The target is a cystatin domain-containing protein from the Unionidae, a family of freshwater mussels.

Target sequence: MARMCGGIGEEMKPTEKVHSMIAEFREEIEQKTGKNFAEFEALKFASQLVAGTNYFIKIKVGPSECIHVRLYEALPHTHEPVKLNAILEGRKIEDAIDYF

Its partner is an 89-residue minibinder, which starts as: SFQDMLVGLSASEIQDTVRDQVRTMKESGASDAEIRRLLRDVLRWIRRQIAYLDPRDRREVIDWALDEIDDLLEEFLGVPRQHSRSANQ

Computed backbone of the complex, before any changes:
């Protein structure tokens, strides 16, 4: 297929919504990774239009370490809560956001 | 083009951005035809963005987009709805 990227947008600066979402999910992320992060700050995100929206968020968790998380928000009219669907650990600050 | 502003936005941000554009166009004296053209172009753009999805997911997004378009046409242009709403949505 000629256009198979799935519409992952360009990396953007975090919005207030992105900051709020990672704060909401911080406890779940720490539980699933088994870590207590000293730093936890969104650096960049990209979104992807599906039947809803996937958010791919780069989160700084140490001086030279990031994680990437994928959150899913259903289409607006459904009023479903956002979900944490994936965590990618061991990323570097300079790593690009890619599909996972 | 206006669609360039939609690249990278979430579904909810697309919804809000298109609504704001229609409102701005109406307040600035744009014709009904111009507003309809914008909405048609947005729908075409959405169809391209979701072409990779399976048929069920594509239908869900298109149904959502058509419902939003009907809401905008009714609110800003006074046009009767032309698409069925989902019974449970």
């Amino acid at each position: 297929m000629a256009r198979m990227c799935g519409g992952i947008g360009e990396e953007m600066k975090p919005t207030e919504k992105v900051h709020s979402m990672i704060a909401e999910f911080r406890e779940e992320i720490e539980q699933k990774t088994g870590k207590n992060f000293a730093e936890f700050e969104a650096l960049k995100f990209a979104s992807q239009l599906v039947a809803g929206t996937n958010y791919f968020i780069k989160i700084k968790v140490g001086p030279s370490e990031c994680i990437h998380v994928r959150l899913y928000e259903a289409l607006p009219h459904t009023h479903e809560p956002v979900k944490l669907n994936a965590i990618l650990e061991g990323r570097k600050i300079e790593d690009a956001i890619d599909y996972f | 083009s206006f669609q360039d502003m939609l690249v990278g936005l979430s579904a909810s941000e697309i919804q809000d951005t298109v609504r704001d554009q229609v409102r701005t166009m109406k307040e600035s004296g744009a014709s009904d035809a111009e507003i309809r053209r914008l909405l048609r172009d947005v729908l075409r753009w959405i169809r391209r963005q979701i072409a990779y999805l399976d048929p069920r997911d594509r239908r869900e997004v298109i149904d959502w987009a058509l419902d939003e378009i009907d809401d905008l046409l009714e609110e800003f242009l006074g046009v009767p709805r032309q698409h069925s709403r989902s019974a449970n949505q």

The site centres on the target's largely nonpolar stretch from Leu49 to Gly52, with strand residues Ser47, Thr53 and Tyr55 alongside. Target Gly6 and a patch of Leu75, Pro76 and His77 extend it. All structures and binding effects here are computed, not observed. Each trial edits the running best, initially the starting design.

## Trial 1: L53S

Problem: How does L53S compare with the running best in predicted affinity?

Solution: It falls far short. The binder's loop residue Leu53 rests against target Val50, and with serine the binder cannot be placed reliably. A small polar side chain probably covers valine poorly.

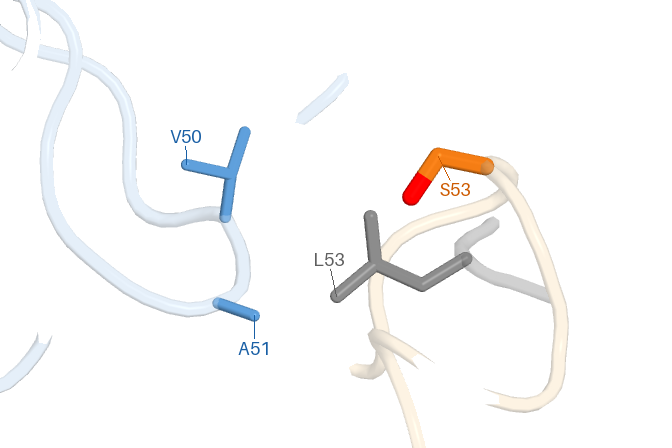
L53S overlaid on the earlier pose, with the old side chain gray, the new orange, and target Val50 and Ala51 blue. The close-ups each come from a single predicted structure, whose polar contacts are dashed; the text goes by what most predictions agree on, which may be fewer bonds.

## Trial 2: S10H and A11N

Problem: Do S10H and A11N make a better or a worse binder?

Solution: A much worse one, by prediction. Binder Ser10, in a loop, touches target Thr53 and Tyr55. Binder Ala11, in helix 2, meets target Pro76 and makes a backbone hydrogen bond to Thr53. The larger replacements may fit badly, but no dependable complex emerges.

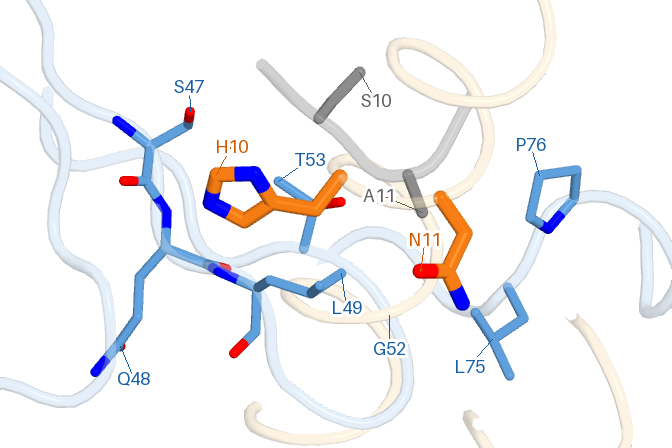
S10H and A11N overlaid on the earlier pose, near target Thr53 and Pro76.

## Trial 3: I50L and Y52R

Problem: Is I50L with Y52R a downgrade?

Solution: Yes, a severe predicted downgrade, with uncertain docking. Binder Ile50, in helix 3, contacts target Leu49, while the binder's loop residue Tyr52 hydrogen-bonds to the backbone of target Gly6 and Leu49. Flexible, charged arginine may replace that ring poorly, though either edit could be responsible.

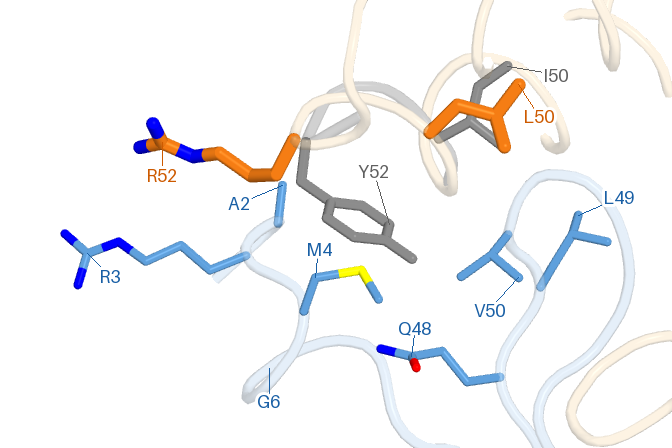
I50L and Y52R near target Gly6 and Leu49.

## Trial 4: A11G and W64Y

Problem: Following A11G and W64Y, how does the binder compare?

Solution: It is predicted to bind far worse. Binder Trp64, in helix 4, covers target Leu75, Pro76 and His77. Tyrosine remains aromatic, while glycine may loosen helix 2, but the resulting model is too uncertain to separate their effects.

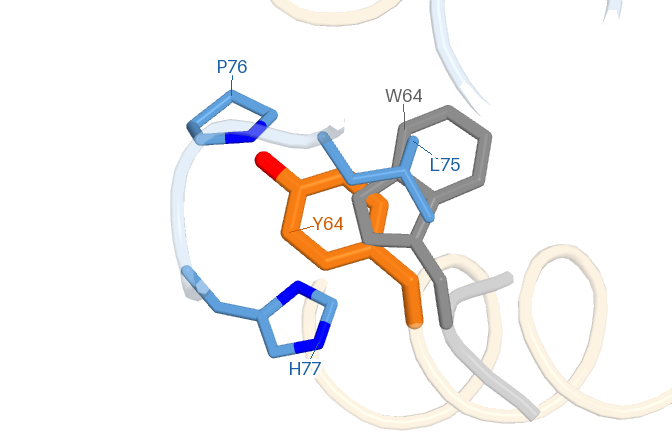
W64Y beside target Leu75, Pro76 and His77.

## Trial 5: Y52I and W64I

Problem: How do Y52I and W64I look for binding?

Solution: Very poor in the prediction, which settles on no clear arrangement. The binder gives up its rings against target Gly6 and Pro76, and isoleucine offers neither a flat face nor a side-chain hydrogen bond.

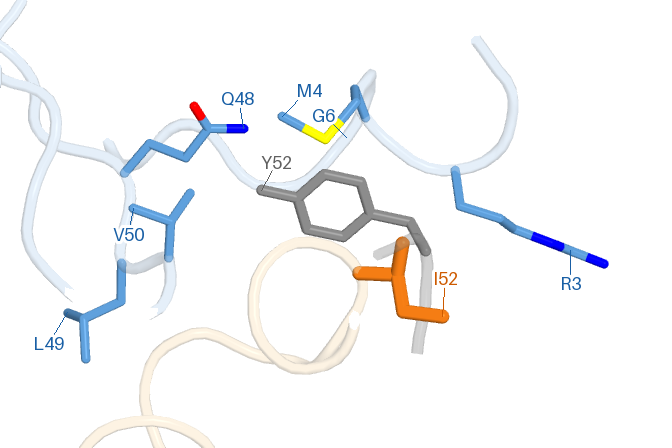
Y52I near target Gly6 and Leu49.

## Trial 6: Y52D and L53F

Problem: How does Y52D with L53F measure up against the running best?

Solution: Its predicted binding falls far below, and its placement is unclear. Aspartate puts a short, charged group where the binder's ring met target Gly6, and phenylalanine may crowd target Val50. Either could disturb this binder loop.

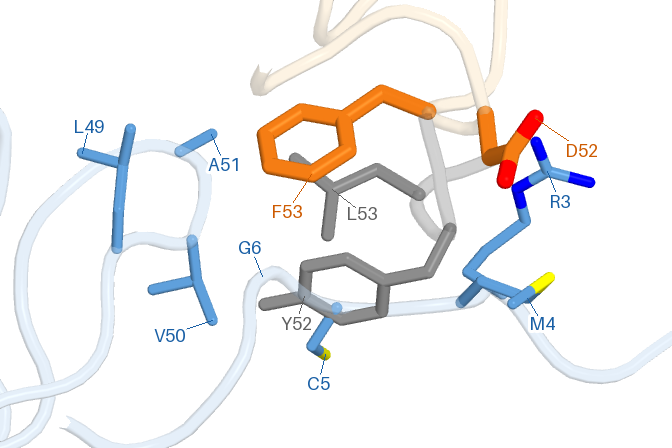
Y52D and L53F near target Gly6 and Val50.

## Trial 7: Y52Q

Problem: Does Y52Q alone make the binder better or worse?

Solution: Much worse, as modelled, with no trustworthy binding mode. Glutamine can form hydrogen bonds, so this single edit suggests that tyrosine's shape and reach toward target Gly6 and Leu49 matter too.

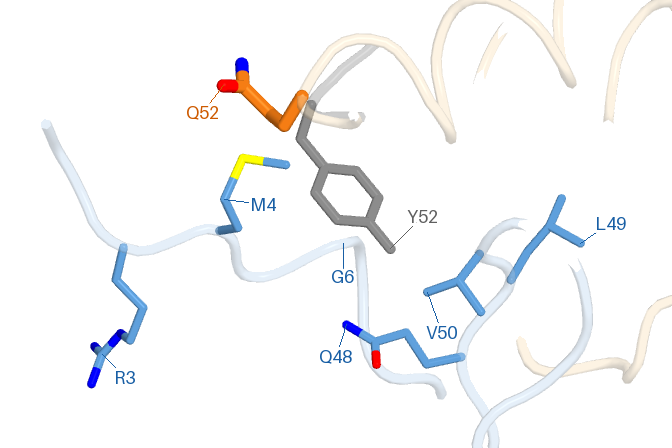
Y52Q near target Gly6, Gln48 and Leu49.

## Trial 8: A11R and Y52L

Problem: Should A11R with Y52L count as a downgrade?

Solution: Yes, a large predicted one that leaves the interface unresolved. Leucine lacks tyrosine's hydroxyl for bonding to the target backbone, and arginine brings charge toward nonpolar target Pro76. Both are plausible costs.

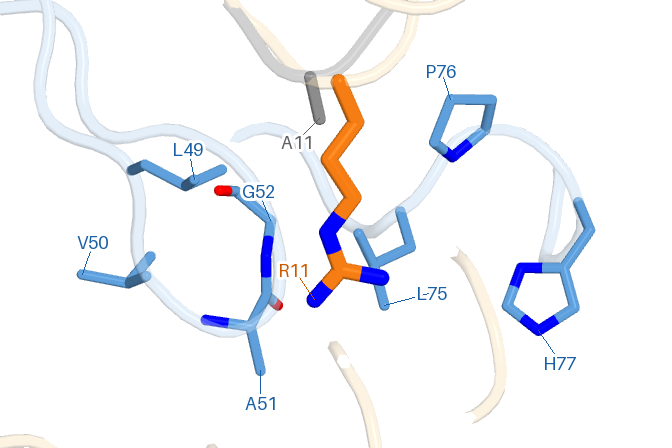
A11R overlaid on the earlier pose, near target Leu75 and Pro76.

## Trial 9: Y52V and L53P

Problem: After Y52V and L53P, where does the binder stand?

Solution: It is expected to bind far worse, and no convincing complex forms. The side chains facing target Gly6 and Val50 both shrink, and proline may also distort the binder's loop.

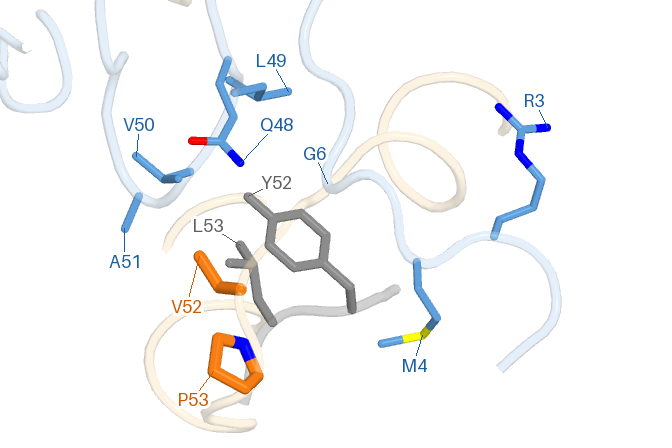
Y52V and L53P overlaid on the earlier pose, near target Gly6 and Val50.

## Trial 10: S10R and D57Q

Problem: What is the outlook for S10R with D57Q?

Solution: Poor; computed binding deteriorates sharply. Arginine may be too bulky beside target Thr53 and Tyr55, while the other edit replaces binder Asp57, a helix 4 contact with target Ala51. The new contacts cannot be read reliably.

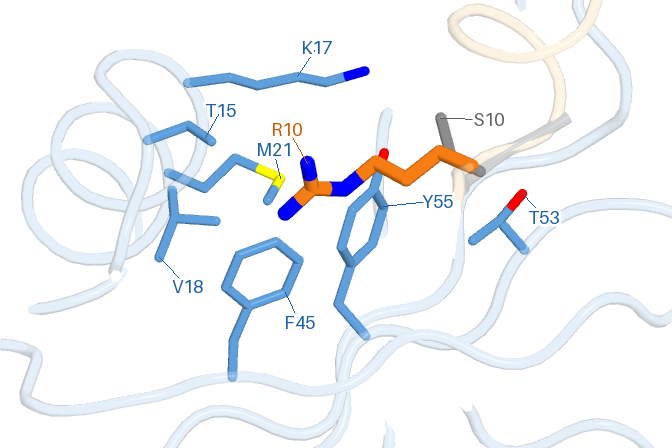
S10R overlaid on the earlier pose, near target Lys17, Thr53 and Tyr55.

## Trial 11: S10Q and V61L

Problem: How does S10Q with V61L compare in predicted affinity?

Solution: It trails the running best badly, without a well-defined fit. Binder Val61, in helix 4, sits against target Ala51, and binder Ser10 against target Thr53. Both grow, so crowding at either is possible.

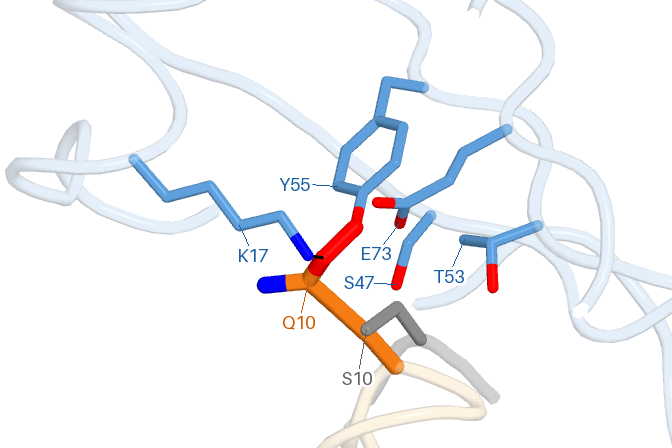
S10Q near target Thr53, Tyr55 and Glu73.

## Trial 12: I50Y and E60P

Problem: Do I50Y and E60P yield a better or a worse binder?

Solution: A worse one, by prediction. Binder Tyr50 reaches target Val50 as well as Leu49, and binder Ser12 and Ile14 gain contacts. However, Pro60 nearly loses glutamate's contact with target Leu75, and binder Asp57 leaves target Ala51. Proline may disrupt helix 4 enough to outweigh the gains.

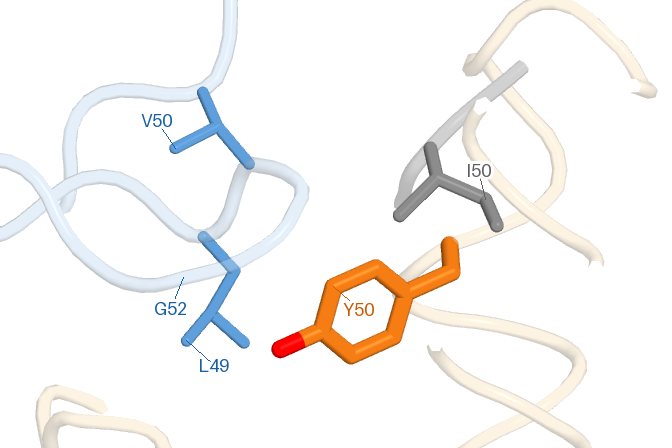
I50Y beside target Leu49 and Val50.

## Trial 13: W64M

Problem: Is W64M a step down?

Solution: Yes, a steep predicted one, with the binder's position in doubt. Methionine is hydrophobic but flexible, which suggests that target Leu75, Pro76 and His77 prefer a rigid ring.

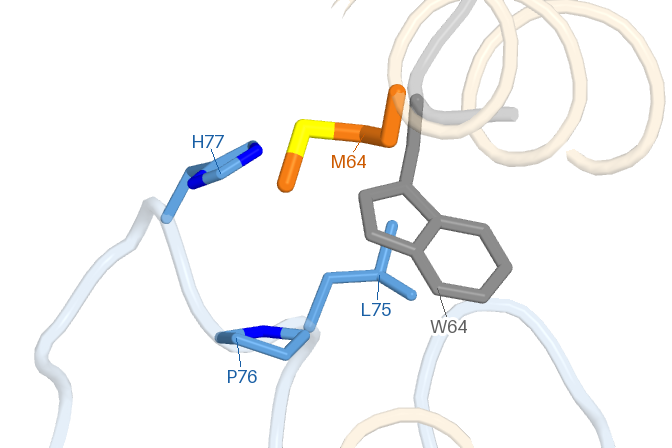
W64M beside target Leu75, Pro76 and His77.

## Trial 14: L9M and A11Q

Problem: Following L9M and A11Q, how does the binder compare?

Solution: It is predicted to bind better, and both edits enter the running best. Binder Gln11 keeps the backbone bond to target Thr53, adds hydrogen bonds to Thr53 and the backbone of Val50 and Gly52, and lies against Gly52, Leu75 and Pro76. The binder's loop residue Met9 only grazes target Ser47 and Leu49. Binder Ser12 gains a bond to target Glu73, while binder Ile50 leaves target Leu49. Filling space at position 11 plausibly helps, but neither edit is tested alone.

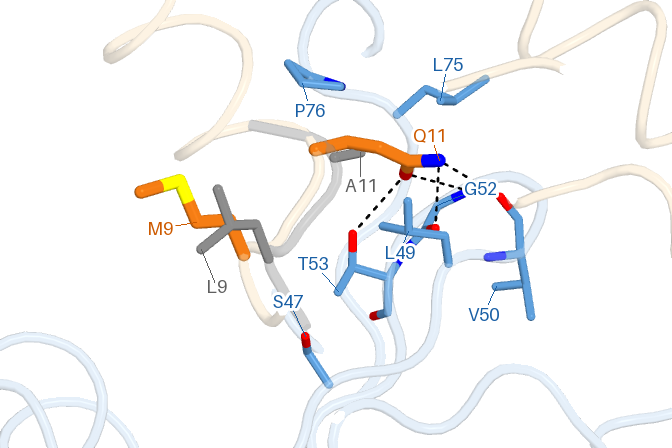
L9M and A11Q near target Ser47, Val50, Gly52 and Thr53.

## Trial 15: V61L

Problem: How does V61L look on its own?

Solution: Poor; predicted binding drops steeply and docking becomes unreliable. Leucine is only one carbon larger than valine, with different branching, so the fit against target Ala51 appears tight.

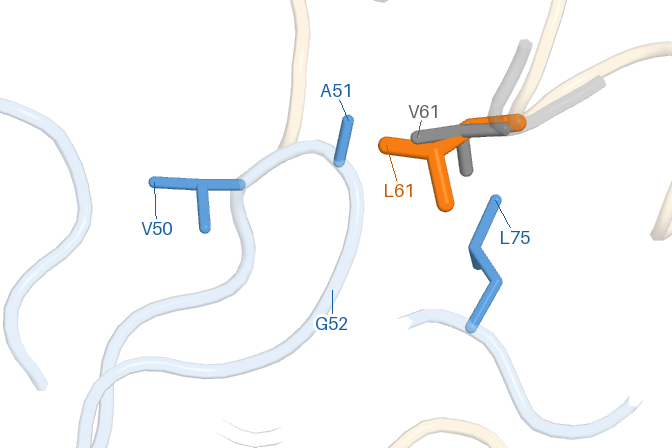
V61L beside target Ala51 and Leu75.

## Trial 16: W64F

Problem: How does W64F compare in predicted affinity?

Solution: It outperforms the running best and replaces it. Binder Trp64 by now touches only target Leu75 and Pro76, whereas Phe64 also reaches His77. The smaller ring seems to seat better, although binder Gln11 loses its added bond to target Thr53.

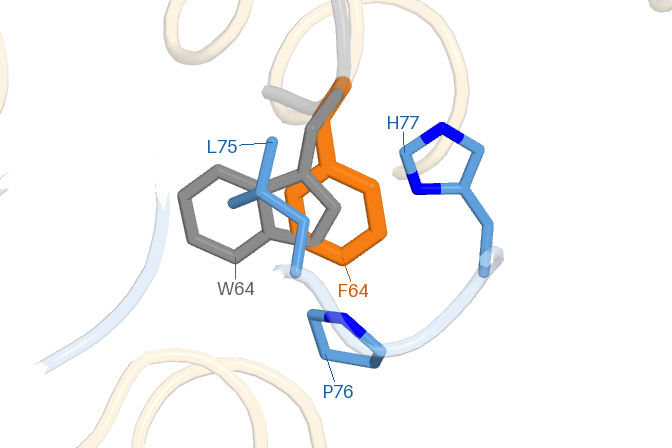
W64F beside target Leu75, Pro76 and His77.

## Trial 17: Q11Y and F64Y

Problem: Do Q11Y and F64Y make a better or a worse binder?

Solution: A better one, as modelled, and both are kept. Binder Tyr11 adds packing against target Leu49 and retains bonds to Val50 and Thr53, though not Gly52. Binder Tyr64 keeps phenylalanine's partners. Binder Ser10 shifts its hydrogen bond from target Glu73 to Tyr55, and binder Glu60 regains target Leu75. A ring at 11 may suit these nonpolar surroundings, but the gain belongs to the pair.

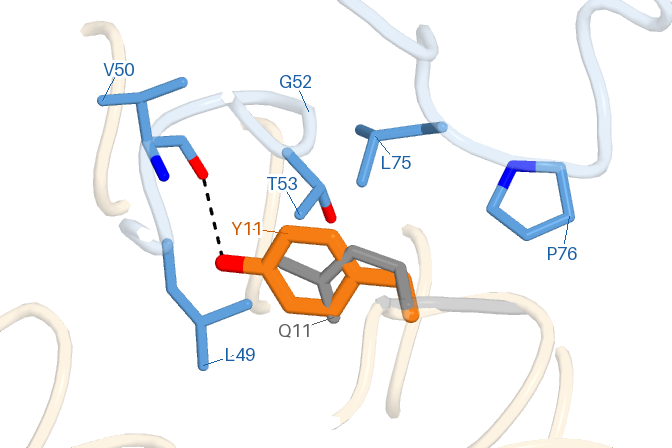
Q11Y among target Leu49, Val50, Leu75 and Pro76.

## Trial 18: Y52F and V61K

Problem: Is Y52F with V61K a downgrade?

Solution: Yes, a major predicted one, leaving no credible placement. Phenylalanine removes the hydroxyl from the binder's ring at target Gly6 and Gly7, while lysine brings length and charge to the apparently tight spot at target Ala51.

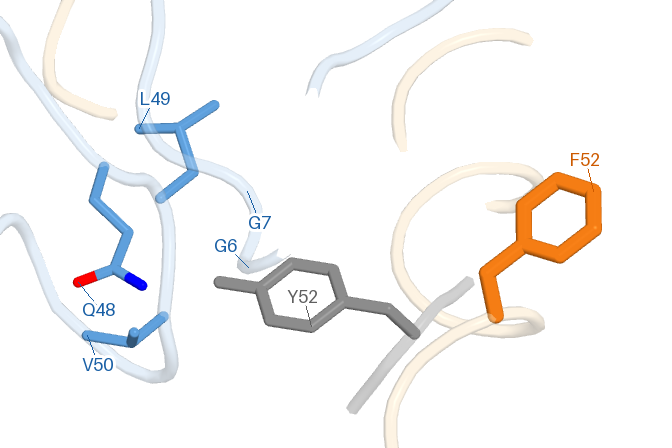
Y52F overlaid on the earlier pose, near target Gly6, Gly7 and Leu49.

## Trial 19: E13Q and Y52F

Problem: After E13Q and Y52F, how does the binder fare?

Solution: It is expected to bind worse. Binder Phe52 touches target Gly6, Gly7 and Gln48 but loses the bond to Leu49's backbone. In helix 2, binder Glu13 contacts target Lys17 and bonds to Tyr55; neutral Gln13 hardly reaches either, and binder Ser12 loses its bond to Lys17. Either set of polar losses could matter.

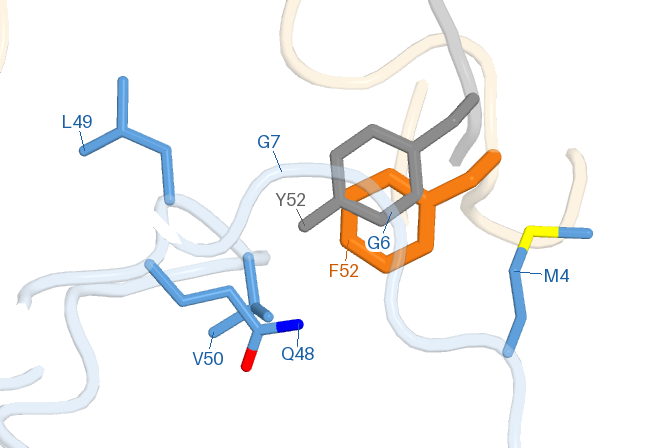
Y52F near target Gly6, Gly7, Gln48 and Leu49.

## What the target wants

The overall best comes from trial 17. It carries L9M, A11Y and W64Y relative to the start and is predicted to bind far better.

Final sequence: SFQDMLVGMSYSEIQDTVRDQVRTMKESGASDAEIRRLLRDVLRWIRRQIAYLDPRDRREVIDYALDEIDDLLEEFLGVPRQHSRSANQ

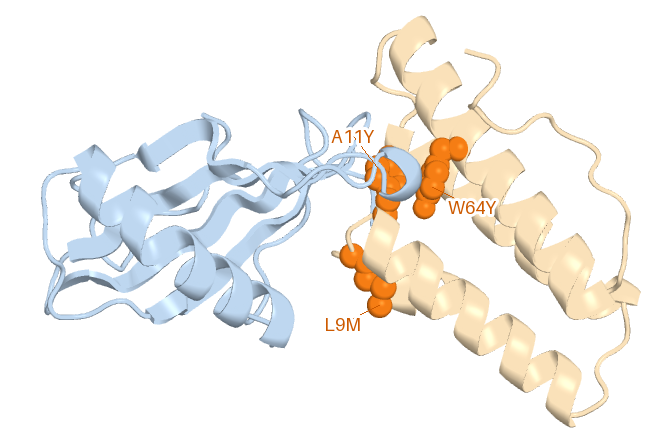
The final complex, with the target pale blue, the binder pale orange and side chains that differ from the start as orange spheres.

The predictions favor three aromatic anchors on the binder. Tyr11 lies among target Leu49, Gly52, Leu75 and Pro76 while bonding to Val50 and Thr53. Tyr52 covers target Gly6 and Gly7 and bonds to Leu49's backbone; every variant replacing it fares worse. Position 64 suits phenylalanine or tyrosine against target Leu75, Pro76 and His77. Tyr64 also appears in the losing trial 4, a reminder that a failed pair does not condemn both edits.

Around these anchors, the models favor compact nonpolar contacts, with binder Leu53 on target Val50 and binder Val61 on target Ala51. They also retain a polar rim, where binder Ser10, Ser12 and Glu13 meet target Lys17, Tyr55 and Glu73.

Single edits argue against glutamine at binder position 52, serine at 53, leucine at 61 and methionine at 64. Paired edits suggest, less firmly, avoiding bulk at 10, charge at 52 or 61, and proline at 53 or 60.